# Designing a nanobody against HECTD4

The target, from the human probable E3 ubiquitin-protein ligase HECTD4: SGGDPTYAFNIRFTGEEVHGTSGSFRHFLWQVCKELQSSSLSLLLLCPSSAVNKNKGKYILTPSPITYGEEQLLHFLGQLLGIAIRADVPLPLDLLPSFWKTLVGEPLDPEQDLQEADILTYNYVKKFESINDETELEALCAEIASQHLATESPDSPNKPCCRFTYLTMTGEEVELCSRGRHILVAWENKDIYAAAIRSLRLRELQNVECVTAVRAGLGSIIPLQLLTMLSPLEMELRTCGLPYINLEFLKAHTMYQVGLMETDQHIEFFWGALEMFTQEELCKFIKFACNQERIPFTCPCKDGGPDTAHVPPYPMKIAPPDGTAGSPDSRYIRVETCMFMIKLPQYSSLEIMLEKLRCAIHYREDPLSG

The starting nanobody, numbered sequentially along its chain: ELQLVESGGGLVQAGGSLTVSCAASGFTFSSYWMGWSRQAPGKERELVAGISTGGRTWYADTVKGRFTISRDNAKNTLYLQMNSLKPEDTAMYYCAKGHYDIFTGPDYWGQGTQVTVSG

This is the structural model for those sequences.
């Protein structure tokens, strides 16, 4: 049918028309990223540490054998990253630092990256590494065995025991070595056991096959030959922007249209109101203002020349509202999302500005009844 | 005024080593990625090595393992150490200043220094 091929083709063309892109295009990219992170496609997996509120909401590429269909989807993800760079439209993807490291070719840190991705496995491994007494090992193994829910009858002679097996990040039991299901963890091999689990997790995070597919998609949009010159952070910033809104940066790069000055009273109310916003509210404000959750970021150097020091690709602009009918306090904030332009009424107080901004970020078309 | 001045080229036997350098002035050297391009007779100019502001490097496959790019931000100087030289490395070597955006290629080149490798 014509839907899927036409869809992919249109995305590739819009990458070359980066400026003047409609808010519909930015909203479309936002929806795609939301779907990728909704786990309905199983392409991204919430990192295991998120289960204990570490790196909450951060994803990795699902570490599983790649199928042809999954290769195509990973290739598409790579194309999205390239489109983000060429269109200067940051993607709201929340990927763990280990992904960005592997994408640009930086080696994983066997302590830090494991701990960040899967703190429970990290702590488990550290317990085995720290044991200096065979009695402690026996107690630990007994504790681990008792945590398995046994459904066997009371007469069963079999007890769970620690063997050279472990669960993958997707929950599949695998052998840590040849015939691992038949090898018991004992004093003489406990360190080998711990090392094997570390190796398993690090291979899952490295995820060579999946990253290769992503790089192939990225390479169809941008030249990859210089990718190793980027830090993981620089790559994340160019594709996804900052994961939080830096209000000082936003203010410093905001332009005021004809007749407006930063020192105007309602402009001071505007910034005062934003200073009271949580990060969640600021992200919603950016979404309202330009149909993306993040500010574009292209500043590659600390003290570059005048042209490099002031390079958001499209700055926020504040303009007077269209028309003059009625009291400013009765109007709603309007935006031109393709231009990141906010048509801001001259509200009479900080309280009214805050109320109107909060109303706007929730996409309400009717005023809230007091 | 922006200037890139290469030096250190010359004639060397195959298997030998040579270091070329590039003195930069007229811009904030530490703020830009830098690279080395080369152009052999009858061929197009090709980037063979690059180095970011933070010291991350890239090498073309034809020179990887044999060439080493480095920079000294205090001296505004770029270097290329070339080892195990081959006759195919014979070319004019140009210092290249990168754009602030690494995905936009070099935006300025020096006059070049000739490297000739005889077999």
């Amino acid at each position: 049918s014509g839907g899927d091929p036409t869809y992919a083709f249109n995305i590739r063309f819009t990458g070359e028309e980066v400026h003047g892109t409609s808010g519909s295009f930015r909203h479309f990219l936002w929806q795609v990223c939301k779907e990728l992170q909704s786990s309905s496609l199983s392409l991204l997996l919430l990192c295991p540490s998120s289960a204990v509120n570490k790196n909450k909401g951060k994803y990795i590429l699902t570490p599983s054998p790649i199928t042809y269909g999954e290769e195509q989807l990973l290739h598409f993800l790579g194309q999205l990253l390239g489109i983000a760079i060429r269109a200067d439209v940051p993607l709201p993807l929340d990927l763990l630092p280990s992904f960005w490291k592997t994408l640009v070719g930086e080696p994983l840190d066997p302590e830090q990256d494991l701990q960040e991705a899967d703190i429970l496995t990290y702590n488990y491994v550290k317990k085995f590494e720290s044991i200096n007494d065979e009695t402690e090992l026996e107690a630990l193994c007994a504790e681990i065995a008792s945590q398995h829910l046994a459904t066997e009858s009371p007469d069963s002679p079999n007890k769970p025991c620690c063997r050279f097996t472990y669960l993958t990040m997707t929950g599949e039991e695998v052998e840590l070595c040849s015939r691992g299901r038949h090898i018991l963890v004992a004093w003489e091999n406990k360190d080998i056991y711990a090392a094997a689990i570390r190796s398993l997790r690090l291979r899952e995070l490295q995820n060579v096959e999946c990253v290769t597919a992503v790089r192939a998609g990225l390479g169809s949009i941008i030249p990859l030959q210089l990718l190793t010159m980027l830090s993981p952070l620089e790559m994340e910033l160019r594709t996804c922007g900052l994961p939080y809104i830096n209000l000082e940066f936003l203010k410093a790069h905001t332009m005021y249209q004809v007749g407006l000055m930063e020192t105007d009273q309602h402009i001071e109310f505007f910034w005062g109101a934003l200073e009271m916003f949580t990060q969640e509210e600021l992200c919603k404000f950016i979404k309202f203002a330009c149909n993306q959750e993040r500010i574009p970021f292209t500043c590659p150097c600390k003290d570059g020349g005048p042209d490099t020091a002031h390079v958001p690709p499209y700055p926020m602009k504040i303009a007077p509202p269209d028309g003059t009918a009625g009291s400013p306090d009765s109007r709603y904030i309007r935006v031109e999302t393709c231009m990141f332009m906010i048509k801001l009424p001259q509200y009479s107080s900080l309280e009214i500005m805050l109320e109107k901004l909060r109303c706007a970020i929730h996409y309400r078309e009717d005023p809230l009844s007091g | 005024e922006l200037q890139l001045v290469e030096s250190g080229g010359g004639l060397v036997q195959a298997g030998g080593s040579l270091t070329v350098s590039c003195a930069a002035s007229g811009f904030t050297f530490s703020s830009y990625w830098m690279g080395w391009s080369r152009q052999a007779p009858g061929k197009e100019r090709e980037l063979v090595a690059g180095i970011s502001t933070g010291g991350r490097t890239w090498y073309a496959d034809t020179v990887k393992g044999r060439f080493t790019i480095s920079r000294d931000n205090a001296k505004n100087t770029l270097y290329l150490q070339m080892n195990s030289l081959k006759p195919e490395d014979t070319a004019m070597y140009y210092c290249a200043k990168g754009h602030y955006d690494i995905f936009t290629g070099p935006d300025y080149w020096g006059q070049g220094t000739q490297v000739t490798v005889s077999g």

Every structure and binding outcome here is a prediction, with no experimental measurement behind it.

## CDR1 and CDR2 around target Met229

Round 1 makes W33L+R56I. Binder Trp33, in CDR1, rests on target Leu226 and Met229. Binder Arg56, in CDR2, forms a salt bridge with target Glu106 and lies along Met229, Leu230 and Ser231. The predicted call is that binding drops sharply, so the parent sequence stays. The variant cannot be placed reliably on the target. Losing a broad aromatic surface and a charge pair could explain this, but their effects cannot be separated here.

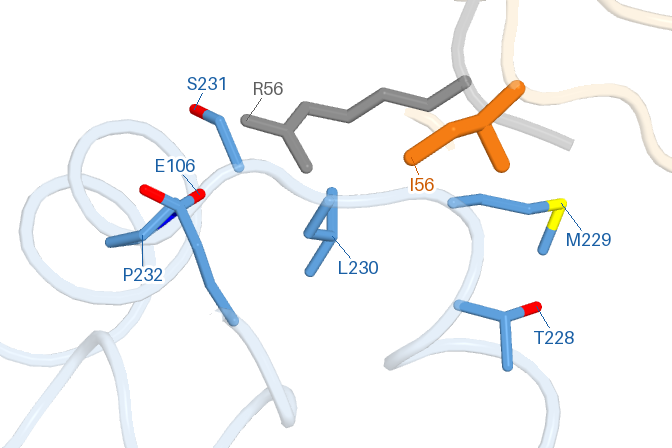
R56I near target Glu106, Met229, Leu230 and Ser231, with the old side chain gray, the new one orange and target residues blue. Throughout, dashed lines are the polar contacts of just the one model drawn; only those that persist from model to model count as bonds in the text.

Round 2 makes S52T+W58Y in CDR2. Binder Ser52 touches target Met229, while binder Trp58 covers target Gln225, Leu226 and Met229 and hydrogen-bonds to the Gln225 backbone. Checked in silico, the pair looks like a slight upgrade and becomes the parent sequence. In a shifted pose, Thr52 still meets target Met229, and Tyr58 lies against target Gln225 and Met229 without the hydrogen bond. A smaller aromatic ring apparently suffices, though the contacts do not explain the gain.

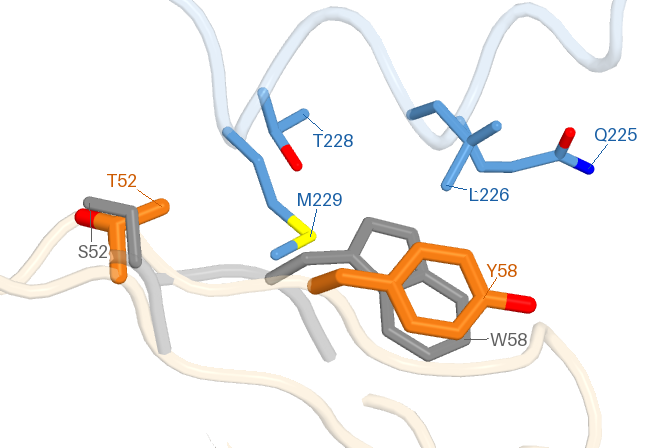
W58Y and S52T beside target Gln225, Leu226, Thr228 and Met229.

Round 3 makes Y32W+I51W+T52H. On the binder, Tyr32 has no stable partner, while Ile51 grazes target Met229 and Thr52 sits against it. The variant is predicted to lose much of its affinity and is dropped. No dependable pose emerges. All three side chains grow, so crowding near target Met229 or within the nanobody itself is a plausible cause.

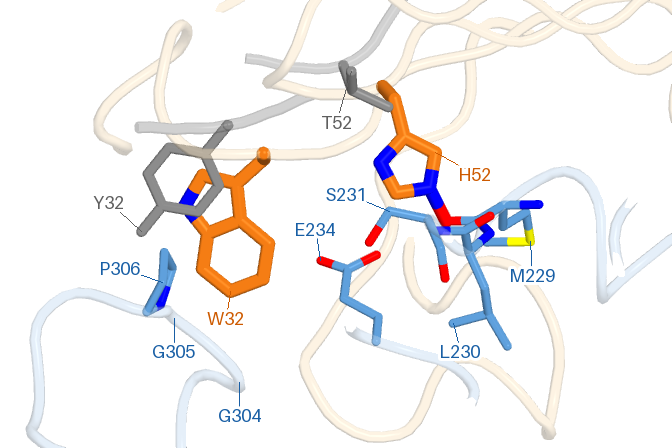
T52H and Y32W with target Met229 to Ser231, Glu234 and Gly304 to Pro306.

Round 4 makes T28D+G50A+T52S. Binder Thr28, in CDR1, has no lasting contact; in CDR2, Gly50 brushes target Met229 and Thr52 rests on it. The modelled binder performs like the parent sequence, which is kept. As the pose moves, binder Ala50 and Ser52 both meet target Met229, Asp28 skims target Gly304, and binder Ser31 hydrogen-bonds to that glycine's backbone. Target Leu226 gains binder Trp33 but loses binder Phe103, so the changes may cancel.

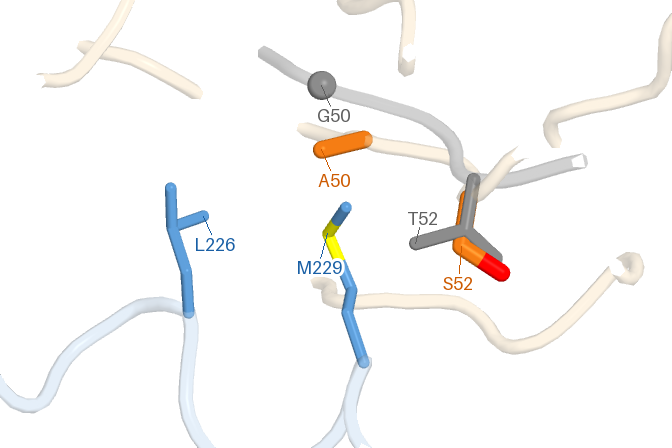
T52S and G50A beside target Leu226 and Met229.

Round 5 makes G35S+T52S+A60P. Neither Gly35 in CDR1 nor Ala60 in the framework holds a target contact, whereas Thr52 touches target Met229. The predicted call is no real change in binding, and the parent sequence stands. Ser35 and Pro60 remain unengaged, and Ser52 only grazes the methionine. The shifted pose brings binder Tyr32, His99 and Tyr100 against target Cys301, Pro300 and Thr298 respectively, a reminder that added contacts need not improve a design.

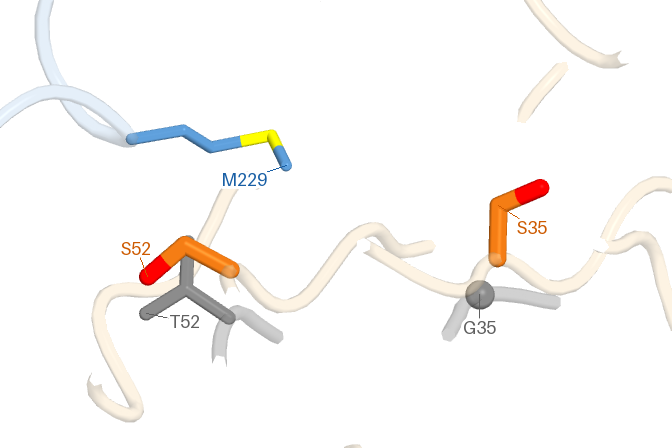
T52S and G35S with target Met229.

## CDR3 and its neighbours across the interface

Round 6 makes T52S+H99E. Binder Thr52 lies against target Met229, and His99, in CDR3, has no steady partner. In silico this looks like a wash, and it is not carried forward. Ser52 keeps the methionine contact, and Glu99 forms a salt bridge with target Lys302. The binder moves so that CDR1 reaches target Gly304 and Pro306, while its Phe103 leaves target Leu226 and Arg238. Those losses, or the cost of stripping water from the charges, may offset the new bridge.

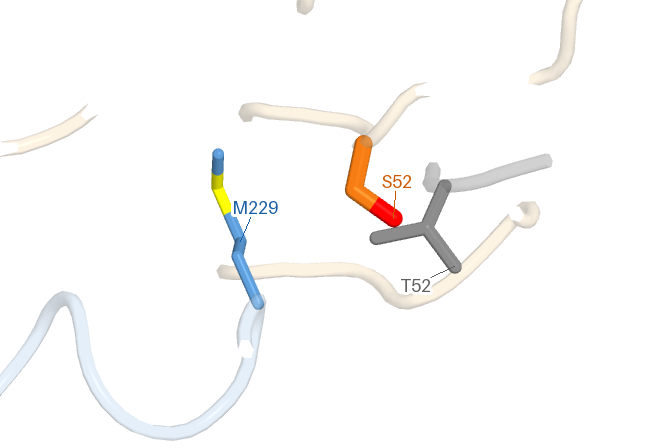
T52S beside target Met229.

Round 7 makes R56Y+F103S. Binder Arg56 pairs with target Glu106 and lines Met229 to Ser231. Phe103, in CDR3, nestles among target Ile85, Ile222, Leu226, Leu230 and Arg238. The variant is expected to lose affinity heavily and is discarded. Its position on the target is uncertain. Tyrosine cannot replace a positive charge, and small, polar serine cannot fill a hydrophobic patch, so either substitution could be responsible.

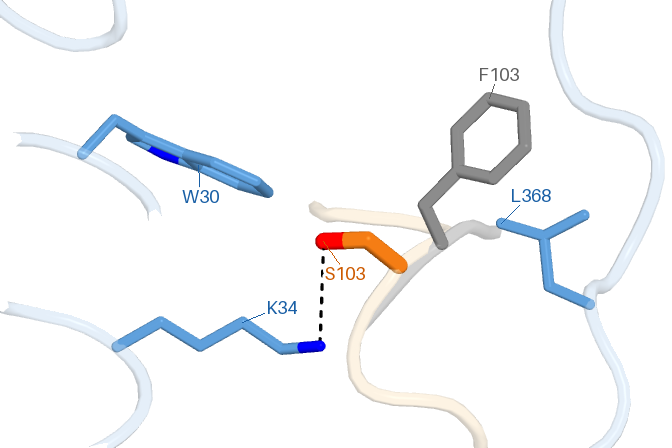
F103S, with the old binder laid onto the new pose, near target Trp30, Lys34 and Leu368.

Round 8 makes G50A+T52S+H99N. Binder Gly50 lightly meets target Met229, Thr52 rests on it, and His99 is unengaged. In the prediction, this binder outperforms the parent sequence and replaces it. The pose adjusts, with Ala50 against the methionine, Ser52 only brushing it and Asn99 lacking a stable contact. Alanine's methyl group plausibly suits the nonpolar methionine. However, G50A+T52S gives no gain alongside T28D in round 4, so H99N or the retained Thr28 may matter in ways the contacts do not show.

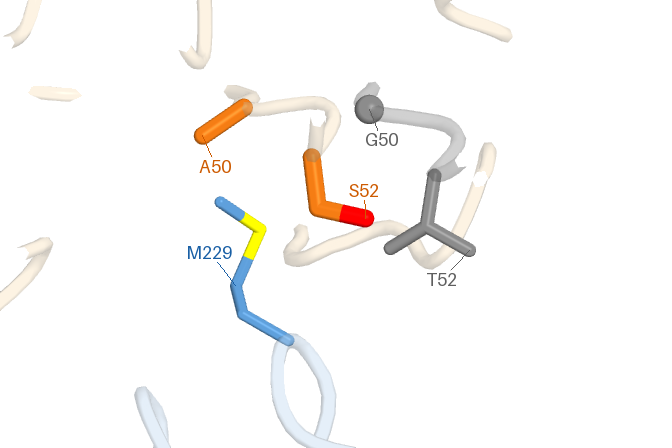
T52S and G50A next to target Met229.

Round 9 makes S30K+F103W. Binder Ser30, in CDR1, has no regular partner, and Phe103 now touches target Ile85, Ile222, Leu226 and Leu230. The predicted call is reduced binding, so neither substitution is kept. Lys30 stays free, while Trp103 additionally reaches target Pro223 and Leu227. In the altered pose, binder Tyr100 gains a backbone hydrogen bond to target Arg238, but binder Asp101 loses its salt bridge to that arginine and binder Ile102 leaves target Met229. The larger ring may be pushing its CDR3 neighbours out of place.

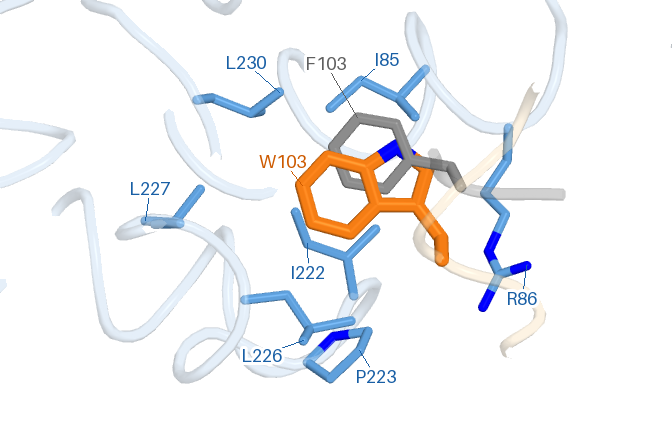
F103W among target Ile85, Ile222, Pro223, Leu226, Leu227 and Leu230.

## The Pro300 loop and the CDR2 edge

Round 10 makes G54R+N99H+Y100T. Binder Gly54 and Asn99 make no persistent contact, while Tyr100 lies on target Cys299 and Pro300. Checked in silico, the variant looks like a slight downgrade and is set aside. With the pose shifted, Arg54 forms salt bridges with target Glu234 and Asp303, Thr100 merely skims target Cys301 and Lys302, and binder Phe103 leaves target Leu226. Aromatic rings stack well on proline, so losing the tyrosine may outweigh the new charge pairs.

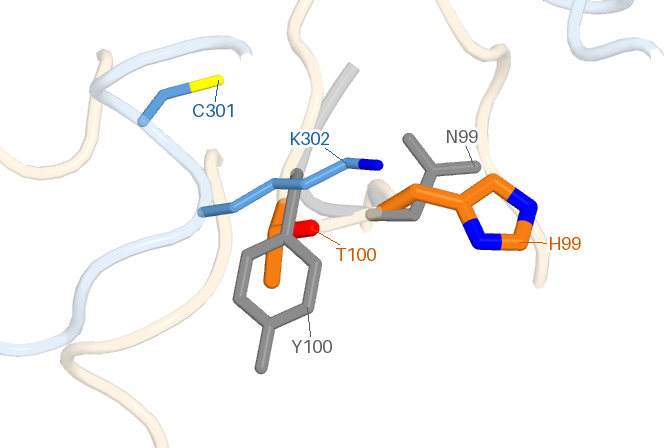
Y100T and N99H, with the old binder laid onto the new pose, near target Cys301 and Lys302.

Round 11 makes R56N alone, replacing the binder arginine that bridges to target Glu106 and runs along Met229, Leu230 and Ser231. The variant is predicted to lose affinity, and the parent sequence stays. Asn56 touches target Met229 and hydrogen-bonds to its backbone, but the salt bridge is gone. The pose also moves, giving binder Ser31 backbone hydrogen bonds to target Gly304 and Gly305 and taking binder Phe103 off target Leu226. This isolated substitution suggests that arginine's reach and charge are worth more than the new hydrogen bonds.

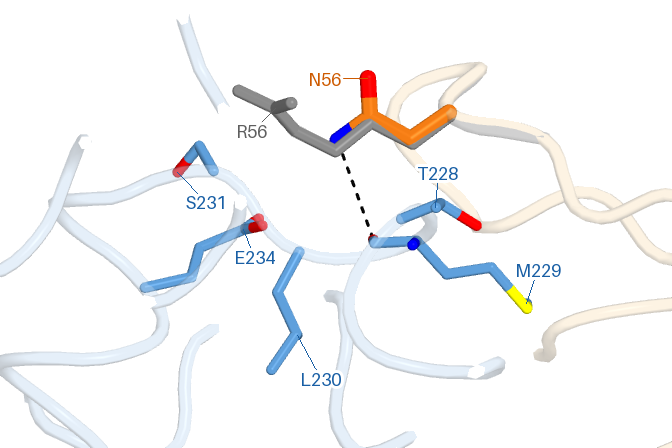
R56N, with the old binder laid onto the new pose, near target Thr228 to Ser231 and Glu234.

Round 12 makes Y32N+N99T, in CDR1 and CDR3, where neither old residue consistently touches the target. The modelled binder slightly outperforms the parent sequence and takes its place. Asn32 remains unengaged, but in the adjusted pose the backbone of Thr99 hydrogen-bonds to the backbone of target Cys301. Because this bond uses no side-chain atoms, either substitution may help indirectly, by changing how the loops sit.

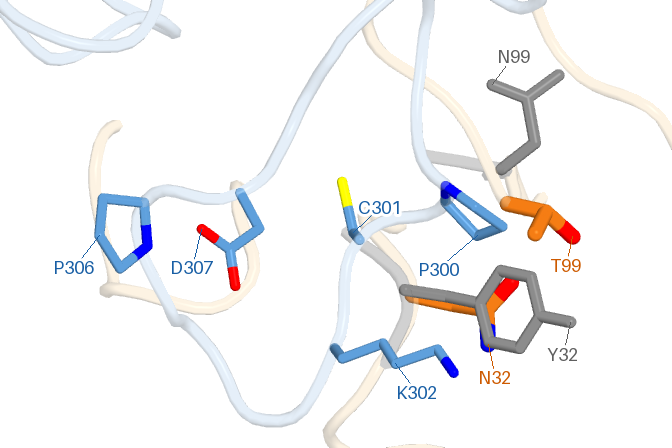
Y32N and N99T near target Pro300, Cys301, Lys302, Pro306 and Asp307.

Round 13 makes G54R alone, at a CDR2 glycine with no stable target contact. The predicted call is essentially unchanged binding, so glycine is retained. Arg54 finds no lasting partner either. Its salt bridges in round 10 therefore seem to depend on that variant's sequence and pose.

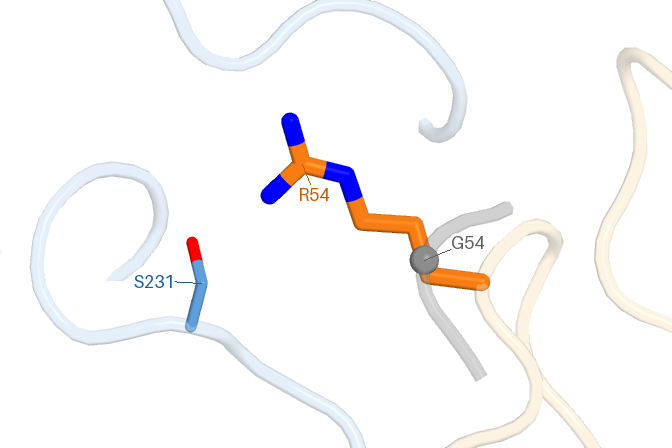
G54R near target Ser231.

Round 14 makes T53M+Y58D+T99Y. Binder Thr53 brushes target Cys301 and Gly304, Tyr58 covers target Gln225, Leu226 and Met229, and Thr99 holds the backbone bond to target Cys301. The variant is expected to lose a great deal of affinity and is rejected. No trustworthy pose is found. Aspartate in place of an aromatic ring would put a charge against a largely nonpolar surface, although the bulkier residues at binder positions 53 and 99 could also contribute.

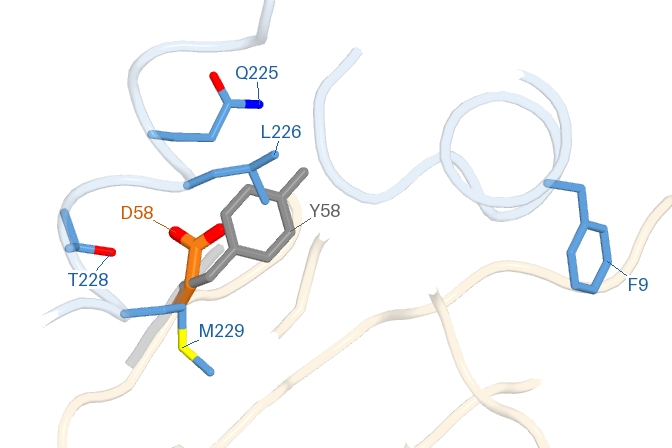
Y58D with target Phe9, Gln225, Leu226, Thr228 and Met229.

## The interface as a whole

The best design comes from round 12 and differs from the start by Y32N+G50A+W58Y+H99T: ELQLVESGGGLVQAGGSLTVSCAASGFTFSSNWMGWSRQAPGKERELVAAISTGGRTYYADTVKGRFTISRDNAKNTLYLQMNSLKPEDTAMYYCAKGTYDIFTGPDYWGQGTQVTVSG

It is predicted to bind far better than the starting nanobody, with moderate confidence in the modelled interface.

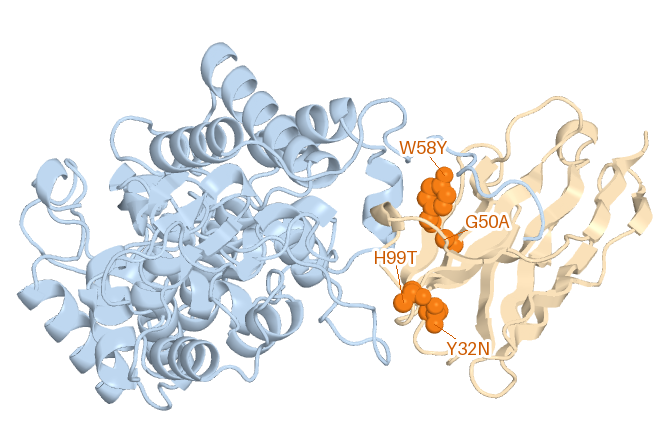
The final complex, with the target pale blue, the binder pale orange and the side chains that differ from the start as orange spheres.

The predictions favor nonpolar cover for target Met229 and its neighbours, supplied by binder Trp33, Ala50, Tyr58 and Ile102, with a small serine or threonine at position 52. Binder Phe103 suits the patch formed by target Ile85, Ile222, Leu226 and Leu230. Around this core, they favor a long, positive Arg56 facing target Glu106 and an acidic Asp101 facing target Arg238.

At the edges, the favored design sets an aromatic Tyr100 against target Pro300 and Val311. Binder Thr57 and Thr99 bond through their backbones to target Thr228 and Cys301, and binder Ser31 bonds to the backbone of target Asp303.

The clearest change to avoid is trading binder Arg56 for a short, neutral side chain. Combined substitutions also argue, less directly, against removing the aromatic rings at binder positions 33, 58, 100 and 103, enlarging Phe103, or adding bulk at 51 to 53. Extra salt bridges at the rim bring no predicted gain in the variants that form them.